The target is the quinol monooxygenase YgiN from Sphingobium: MMLTILVTMTVKAEDADEFEAALNALIPLLRKTEPETLRFDCYRVARQDGVYRLLEAYTSREALDFHINNPATEAQRATFKRLLSGPTEVLTLTPLGGK

The starting binder is an antibody Fv: VH: QVQLQQSGPGLVKPSQTLSLTCGISGDSISTSAAWWNWLRQSPSRGLEWLGRTYVPLRRINDYAVSMKSRITINPDTSRNQFSLQLNSVTPEDTAVYYCARSTITIEDWGGPYFDVWGRGTLVTVSS VL: QSVLTQPPSASGTPGQRVTISCSGSSSNIGDFDVNWYQQVPGKPPKLLIYYDDDRPSGVSDRFSGSKSGTSASLAISGLQSEDEADYYCEAWDSSLSGSVFGGGTKLTVL

Predicted structure:
């Protein structure tokens, strides 16, 4: 069953540049190694330095599990873990449609 | 509860292939979001990670750099087990071999940790 | 030589607090969580602490973990004779692309 999630990651404002660099390095790795990751859209929240939201979509639960375990992205995931100032928040979404 | 049952010969001659099998009960190698690992322990080298396999969606095998030329780990989804083959063994490969499960979760972003271990199999490499 | 450095032995008397150190580098403990394992002679390692300071279900809160920089520590409070075992730290290492272990610490309860 296809999964759509909204992920919120928060880092200290002084770490924002390093976090964004890791995020920008991650995206082409996902494109190369994760065809089952259908969407990985990253946003900086306006006027909230260090707050990011990611809209992600996967073909299945197994695709999300692979994303978490993908060796190709290990270095970037380690950087995220080090810079996060609190736990990652995850909301599962039901798509209602779009244009 | 998850349990790992190891089997295989305890004596192997130099230059031959060491072969071990780890059976899984209480979990599924085909569907679990988990890595299935082989490790070993000897007095001279301590605990060493040898490699791992991941099965769901896209199979991945990762091997320690020091072992990469000699090691193969194979899942067998029909028997719910996975195997270790280590080629061209020498007496320095004498150790207790363990299988173990490891996992990572999205909420924690942490590295892997070995939460379930087999009982170990002593393999002696000797003429 | 183990990649992570632990003291080879530690000791204490019942009721005391004992700490076991684990020293690594930026490629392992500096970037990745530290896990700890207890090994009673003749048995496999058993997970004691994961993600630096989390305890699995069934592990006493007398065991606690901490990390600072490239070093980690396991603390055992209210020491009991059953705590006599070998203790290993472990972390992923990015330069070796695999898990690395400390050499182990033999804890003796006097």
């Amino acid at each position: 069953m296809m999964l759509t999630i909204l992920v919120t990651m928060t880092v200290k404002a002084e770490d924002a540049d390093e976090f964004e660099a890791a995020l920008n390095a991650l995206i082409p790795l996902l494109r190369k190694t994760e065809p089952e990751t259908l969407r990985f859209d990253c946003y900086r929240v306006a006027r909230q330095d260090g707050v990011y939201r990611l809209l992600e979509a996967y073909t299945s639960r197994e695709a999300l599990d692979f994303h978490i375990n993908n060796p190709a992205t290990e270095a970037q995931r380690a950087t995220f873990k080090r810079l996060l100032s609190g736990p990652t928040e995850v909301l599962t979404l039901t798509p209602l449609g779009g244009k | 509860q998850v349990q790992l049952q190891q089997s295989g010969p305890g004596l192997v001659k130099p230059s031959q292939t060491l072969s071990l099998t780890c059976g899984i009960s209480g979990d599924s190698i085909s569907t679990s979001a988990a890595w299935w690992n082989w490790l070993r322990q000897s007095p001279s080298r301590g605990l060493e990670w040898l490699g791992r396999t991941y099965v769901p969606l896209r199979r991945i095998n990762d091997y320690a750099v020091s072992m990469k030329s000699r090691i193969t780990i194979n899942p067998d989804t029909s028997r719910n087990q996975f195997s270790l083959q280590l080629n061209s063994v020498t007496p320095e490969d004498t150790a207790v071999y363990y299988c173990a499960r490891s996992t990572i979760t999205i909420e924690d972003w942490g590295g892997p940790y070995f939460d379930v271990w087999g009982r170990g199999t002593l393999v002696t490499v000797s003429s | 030589q183990s990649v992570l450095t632990q003291p080879p032995s530690a000791s204490g008397t019942p009721g005391q607090r004992v700490t076991i150190s684990c020293s690594g580098s930026s490629s392992n403990i500096g970037d990745f969580d530290v896990n700890w394992y207890q090994q009673v002679p003749g048995k496999p390692p058993k997970l004691l602490i994961y993600y630096d300071d989390d305890r699995p279900s069934g592990v006493s809160d007398r065991f606690s973990g901490s990390k600072s920089g490239t070093s980690a520590s396991l603390a055992i409070s209210g020491l009991q004779s059953e705590d006599e075992a070998d203790y290993y730290c472990e972390a992923w290492d990015s330069s070796l692309s695999g898990s690395v272990f400390g050499g182990g610490t033999k804890l003796t309860v006097l």

Binder residues are marked HC (heavy chain) or LC (light chain), and numbering is sequential along each chain. All structures and binding outcomes come from prediction, not measurement.

The site is largely helical. In the starting model, HC CDR2 gathers around target F66 and reaches E36, while HC CDR3 lies against target I68, R77 and K81. The LC meets target E74, A78, K81 and R82. Each trial alters the parent, the best design so far.

## Trial 1

The HC L57G/R58D variant is predicted to be a far worse binder than the parent and is discarded. In the parent, HC L57 rests against target E36, E62, A63 and F66, and HC R58 forms a salt bridge with target E36. The variant cannot be placed reliably. Glycine removes the packing side chain and aspartate would set one acid beside another, so either could be responsible.

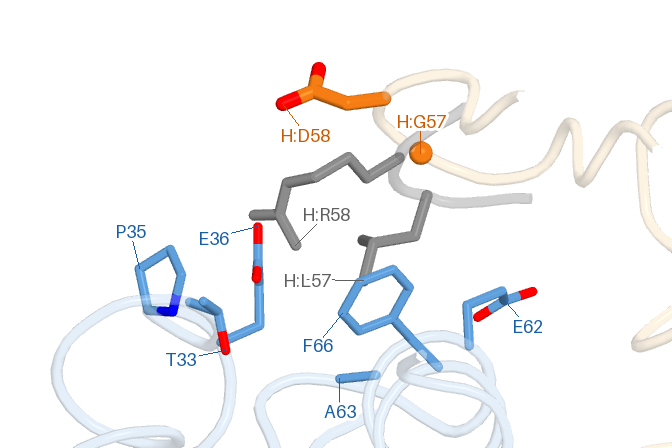
HC L57G/R58D overlaid on the parent's pose near target E36, E62 and F66, with old side chains gray, new ones orange and target residues blue. Dashes in these pictures mark polar contacts in a single prediction; a bond that most other predictions lack is treated as absent in the text.

## Trial 2

After HC P56V/W109F, predicted binding is much worse, and the parent stays. HC W109 lies against target R77 and K81 and hydrogen-bonds to target T88, whereas HC P56 has no persistent contact. Phenylalanine cannot make that bond, and losing proline may reshape CDR2, but without a dependable model the cause remains open.

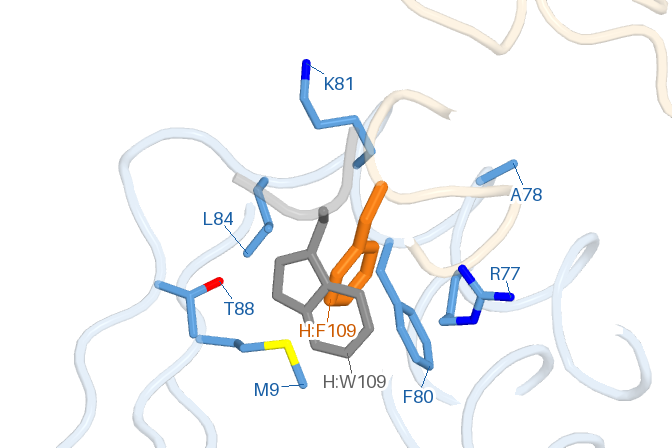
HC W109F overlaid on the parent's pose near target R77, K81 and T88.

## Trial 3

The LC D31P variant's modelled grip is looser than the parent's, so it is dropped. LC D31 pairs with target R82, and the variant's placement is uncertain. Proline removes the charge and constrains the backbone, either of which could hurt CDR1.

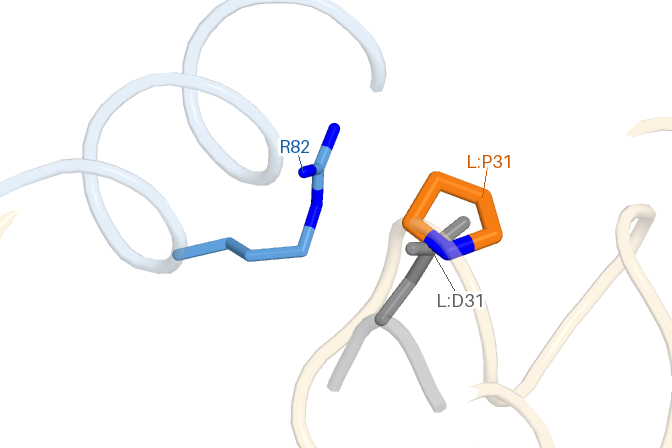
LC D31P beside target R82.

## Trial 4

HC A33N/L57H is predicted to weaken binding greatly and is not kept. HC A33 sits against target D65, and HC L57 fills the patch beside target F66. No trustworthy pose emerges. Asparagine may crowd the first contact, or the polar histidine ring may fit the second poorly.

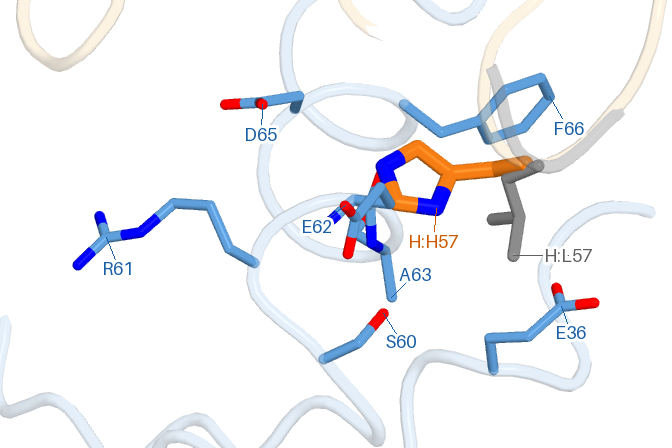
HC L57H overlaid on the parent's pose near target E36, E62, A63 and F66.

## Trial 5

With LC W92L, the Fv is expected to bind more tightly, and this variant becomes the parent. The tryptophan packs against and hydrogen-bonds to target E74, which leucine only grazes. However, HC R52 gains a salt bridge with target E74, LC F32 reaches target A75, and HC W109 adds packing against target T88. HC R58 loses its hydrogen bond to the target T33 backbone. Removing the bulky ring may let the interface settle, giving the target's acid a charged partner.

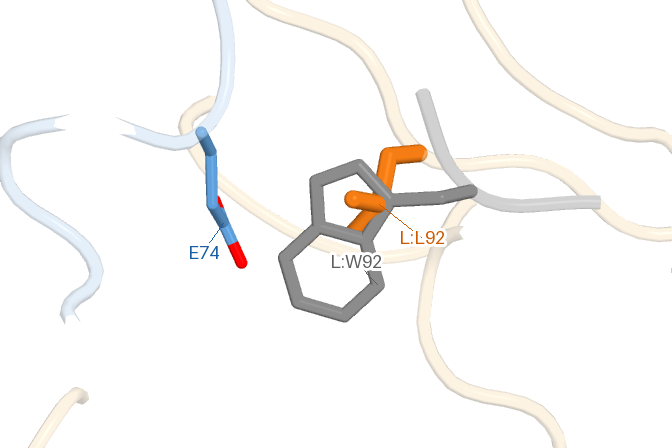
LC W92L beside target E74.

## Trial 6

Adding HC E107F/W109F is expected to make binding far weaker, so the parent stands. HC E107 has no stable target contact, while HC W109 touches target R77, F80, K81 and T88. The variant has no reliable placement. HC W109F also appears in trial 2, but neither trial separates it from its companion.

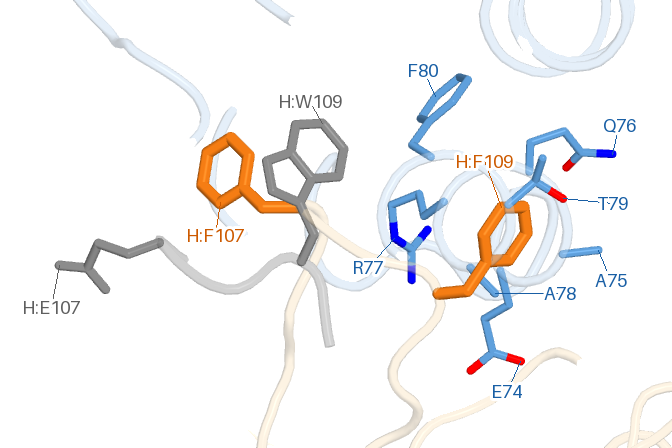
HC E107F/W109F overlaid on the parent's pose near target E74, R77 and F80.

## Trial 7

The HC R58Q/D108Q/W109S variant is computed to be a much poorer binder and is set aside. In the parent, HC R58 pairs with target E36, HC D108 skims target K81, and HC W109 covers the patch around target F80. The new contacts are uncertain, but losing a positive charge and a large ring plausibly undermines two separate anchors.

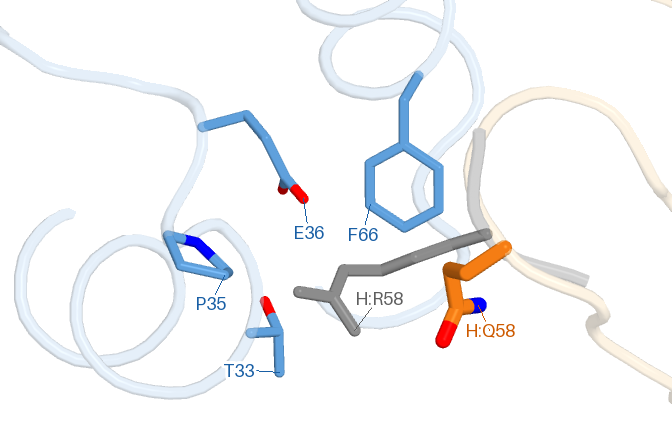
HC R58Q overlaid on the parent's pose near target P35, E36 and F66.

## Trial 8

After LC Y51A, predicted binding is better than the parent's, and the substitution is carried forward. Both tyrosine and alanine make only marginal contact with target K81, so direct contacts do not explain the gain. HC D108 acquires a backbone hydrogen bond with that lysine, suggesting that the smaller side chain lets neighboring loops adjust.

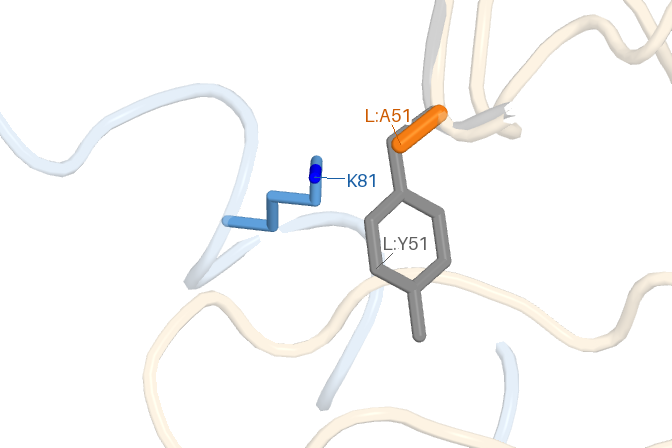
LC Y51A beside target K81.

## Trial 9

With HC I60R/D108A and LC G30Y, the modelled grip is far looser, and the parent is retained. HC I60 lies against target F66 and P71, HC D108 has its backbone bond with target K81, and LC G30 has no lasting contact. No pose is dependable. A charged arginine on that nonpolar patch is a plausible cause, though the other substitutions could distort their loops.

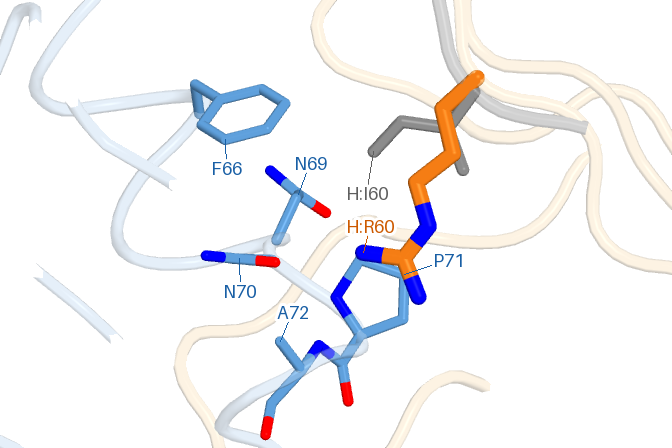
HC I60R overlaid on the parent's pose near target F66, N69 and P71.

## Trial 10

HC R52Y/Y54G/L57F is predicted to weaken binding sharply and is discarded. In the parent, HC R52 pairs with target E74, HC Y54 meets target F66 and N69, and HC L57 also contacts target F66. The variant cannot be positioned with confidence. Removing a charge, deleting a ring and enlarging the leucine together probably spoil the fit of CDR2.

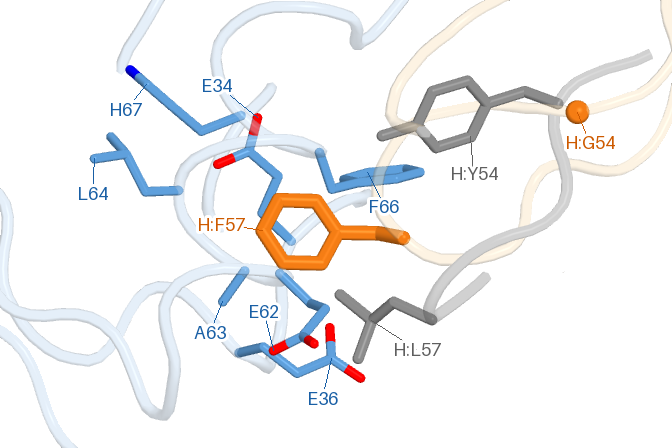
HC Y54G/L57F overlaid on the parent's pose near target E36, E62, A63 and F66.

## Trial 11

With HC I60L and LC D33S, the Fv is expected to bind more loosely, so neither is kept. HC L60 preserves the contacts with target F66 and P71. LC S33, however, only brushes target K81, giving up the aspartate's salt bridge and packing, and the HC D108 backbone bond to that lysine also disappears. The contacts implicate the serine, although it is not tested alone.

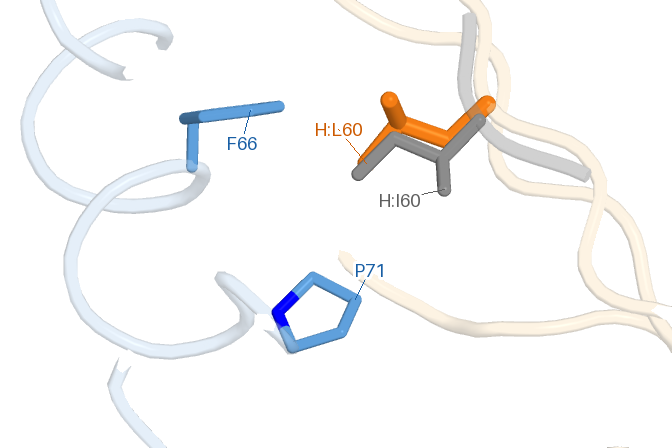
HC I60L beside target F66 and P71.

## Trial 12

Adding HC W109F and LC D31T is predicted to make binding tighter, and both enter the parent. HC F109 keeps the contacts with target R77, F80 and K81 and exchanges target M9 for L84. LC D31, by now only grazing target A78, gives way to a threonine that rests on target A75. The gain comes despite loss of the HC D108 backbone bond.

Phenylalanine thus appears compatible with this patch of nonpolar side chains and long basic ones. The losses in trials 2 and 6 may reflect its companions or the earlier parents.

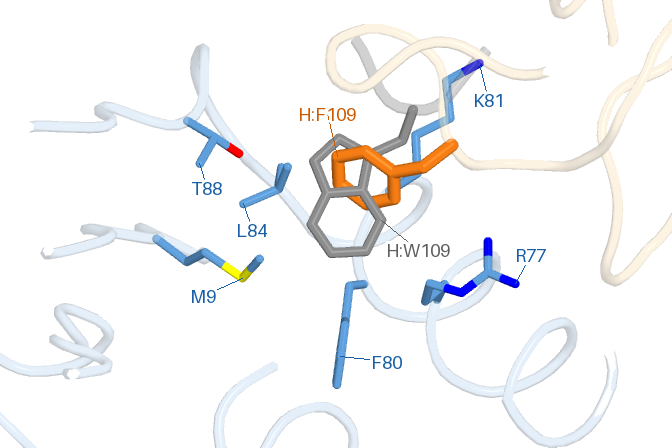
HC W109F among target M9, R77, F80, K81 and L84.

## Trial 13

The LC T31W variant is predicted to be a far worse binder, so threonine stays. LC T31 fits against target A75, whereas the variant yields no reliable pose. Tryptophan is probably too large for a position so near the helix.

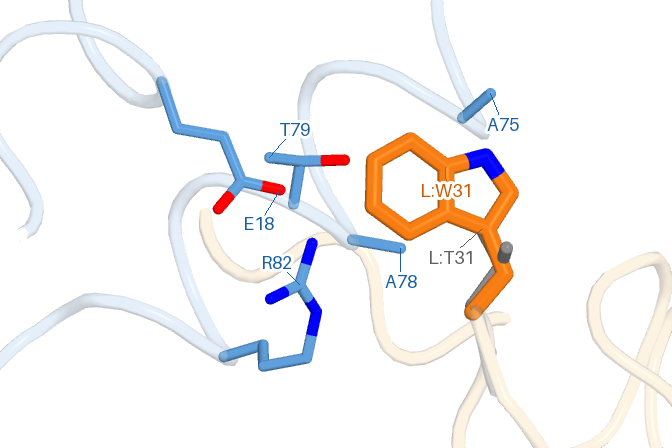
LC T31W overlaid on the parent's pose near target A75, A78 and R82.

## Trial 14

After HC L57V, computed binding is worse, and leucine is retained. Valine still touches target E36 and E62 but no longer reaches target A63 or F66. HC R58 also trades its salt bridge with target E36 for a hydrogen bond to the target T33 backbone. Leucine's extra length seems to span the patch and help position its neighbor.

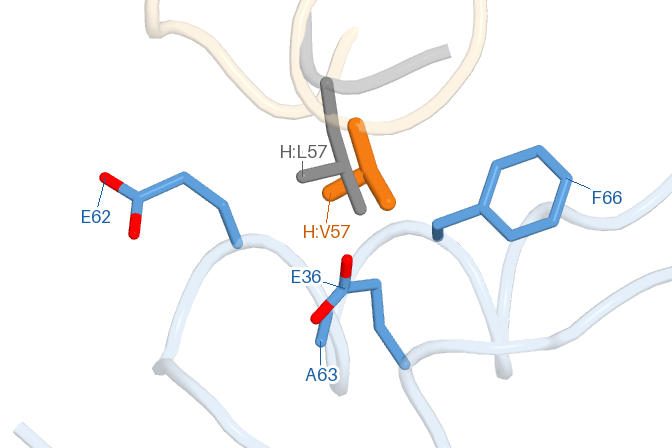
HC L57V beside target E36, E62, A63 and F66.

## Trial 15

The HC I60V/E107F variant's predicted grip is much looser, and it is dropped. Its placement is unresolved. Valine may fall short of target F66 and P71, which HC I60 contacts. HC E107 has no steady partner on the target, yet both variants with phenylalanine there fare badly, which may indicate a role in loop shape.

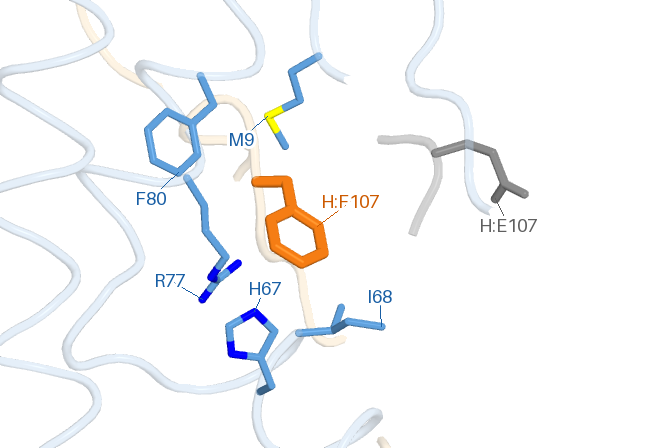
HC E107F overlaid on the parent's pose near target I68, R77 and F80.

## Trial 16

HC D108S with LC G30D/L92R is predicted to strengthen binding, and all three are kept. LC R92 replaces leucine's packing against target E74 with a salt bridge. LC D30 makes a backbone hydrogen bond with target R82, which glycine only skims, and HC S108 gives up a marginal contact with target K81. The new polar contacts plausibly explain the gain, but no substitution is isolated.

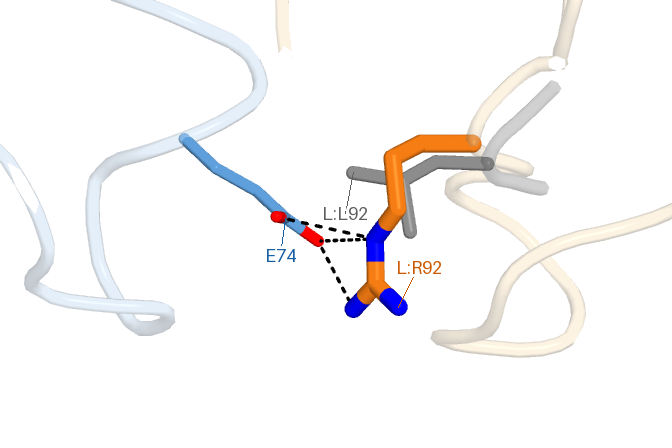
LC L92R beside target E74.

## The resulting design

The best design, from trial 16, carries HC D108S/W109F and LC G30D/D31T/Y51A/W92R and is predicted to bind far better than the start.

Its sequence is: VH: QVQLQQSGPGLVKPSQTLSLTCGISGDSISTSAAWWNWLRQSPSRGLEWLGRTYVPLRRINDYAVSMKSRITINPDTSRNQFSLQLNSVTPEDTAVYYCARSTITIESFGGPYFDVWGRGTLVTVSS VL: QSVLTQPPSASGTPGQRVTISCSGSSSNIDTFDVNWYQQVPGKPPKLLIYADDDRPSGVSDRFSGSKSGTSASLAISGLQSEDEADYYCEARDSSLSGSVFGGGTKLTVL

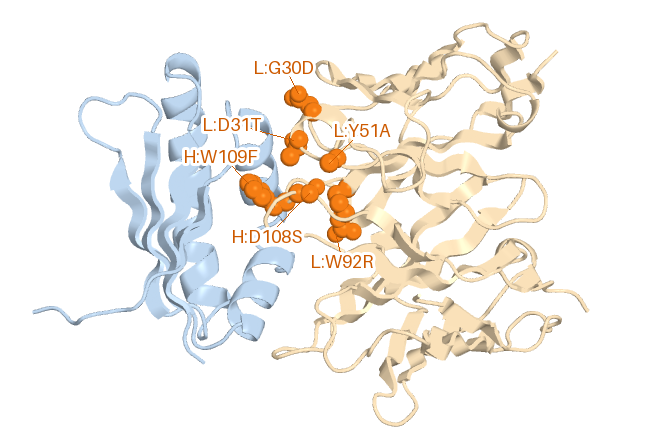
The whole final complex, with the target pale blue, the binder pale orange and side chains that differ from the start as orange spheres.

The predictions favor two packed regions supported by complementary charges. Around target F66, N69 and P71, they favor aromatics at HC 35 and 54, leucine at HC 57 and an aliphatic side chain such as isoleucine at HC 60. Around target F80 and L84, they favor an aromatic at HC 109, where phenylalanine suffices. The preferred charge pairs are HC R58 with target E36, HC R52 and LC R92 with target E74, and LC D33 with target K81. Compact side chains suit LC 31 and 51, and LC D30 adds a backbone hydrogen bond with target R82.

The predictions disfavor shortening HC L57 and placing proline or tryptophan at LC 31. Less certainly, because the evidence comes from combined substitutions, they also disfavor removing the charge pairs, putting a charge at HC 60, stripping the ring from HC 109 or adding one at HC 107.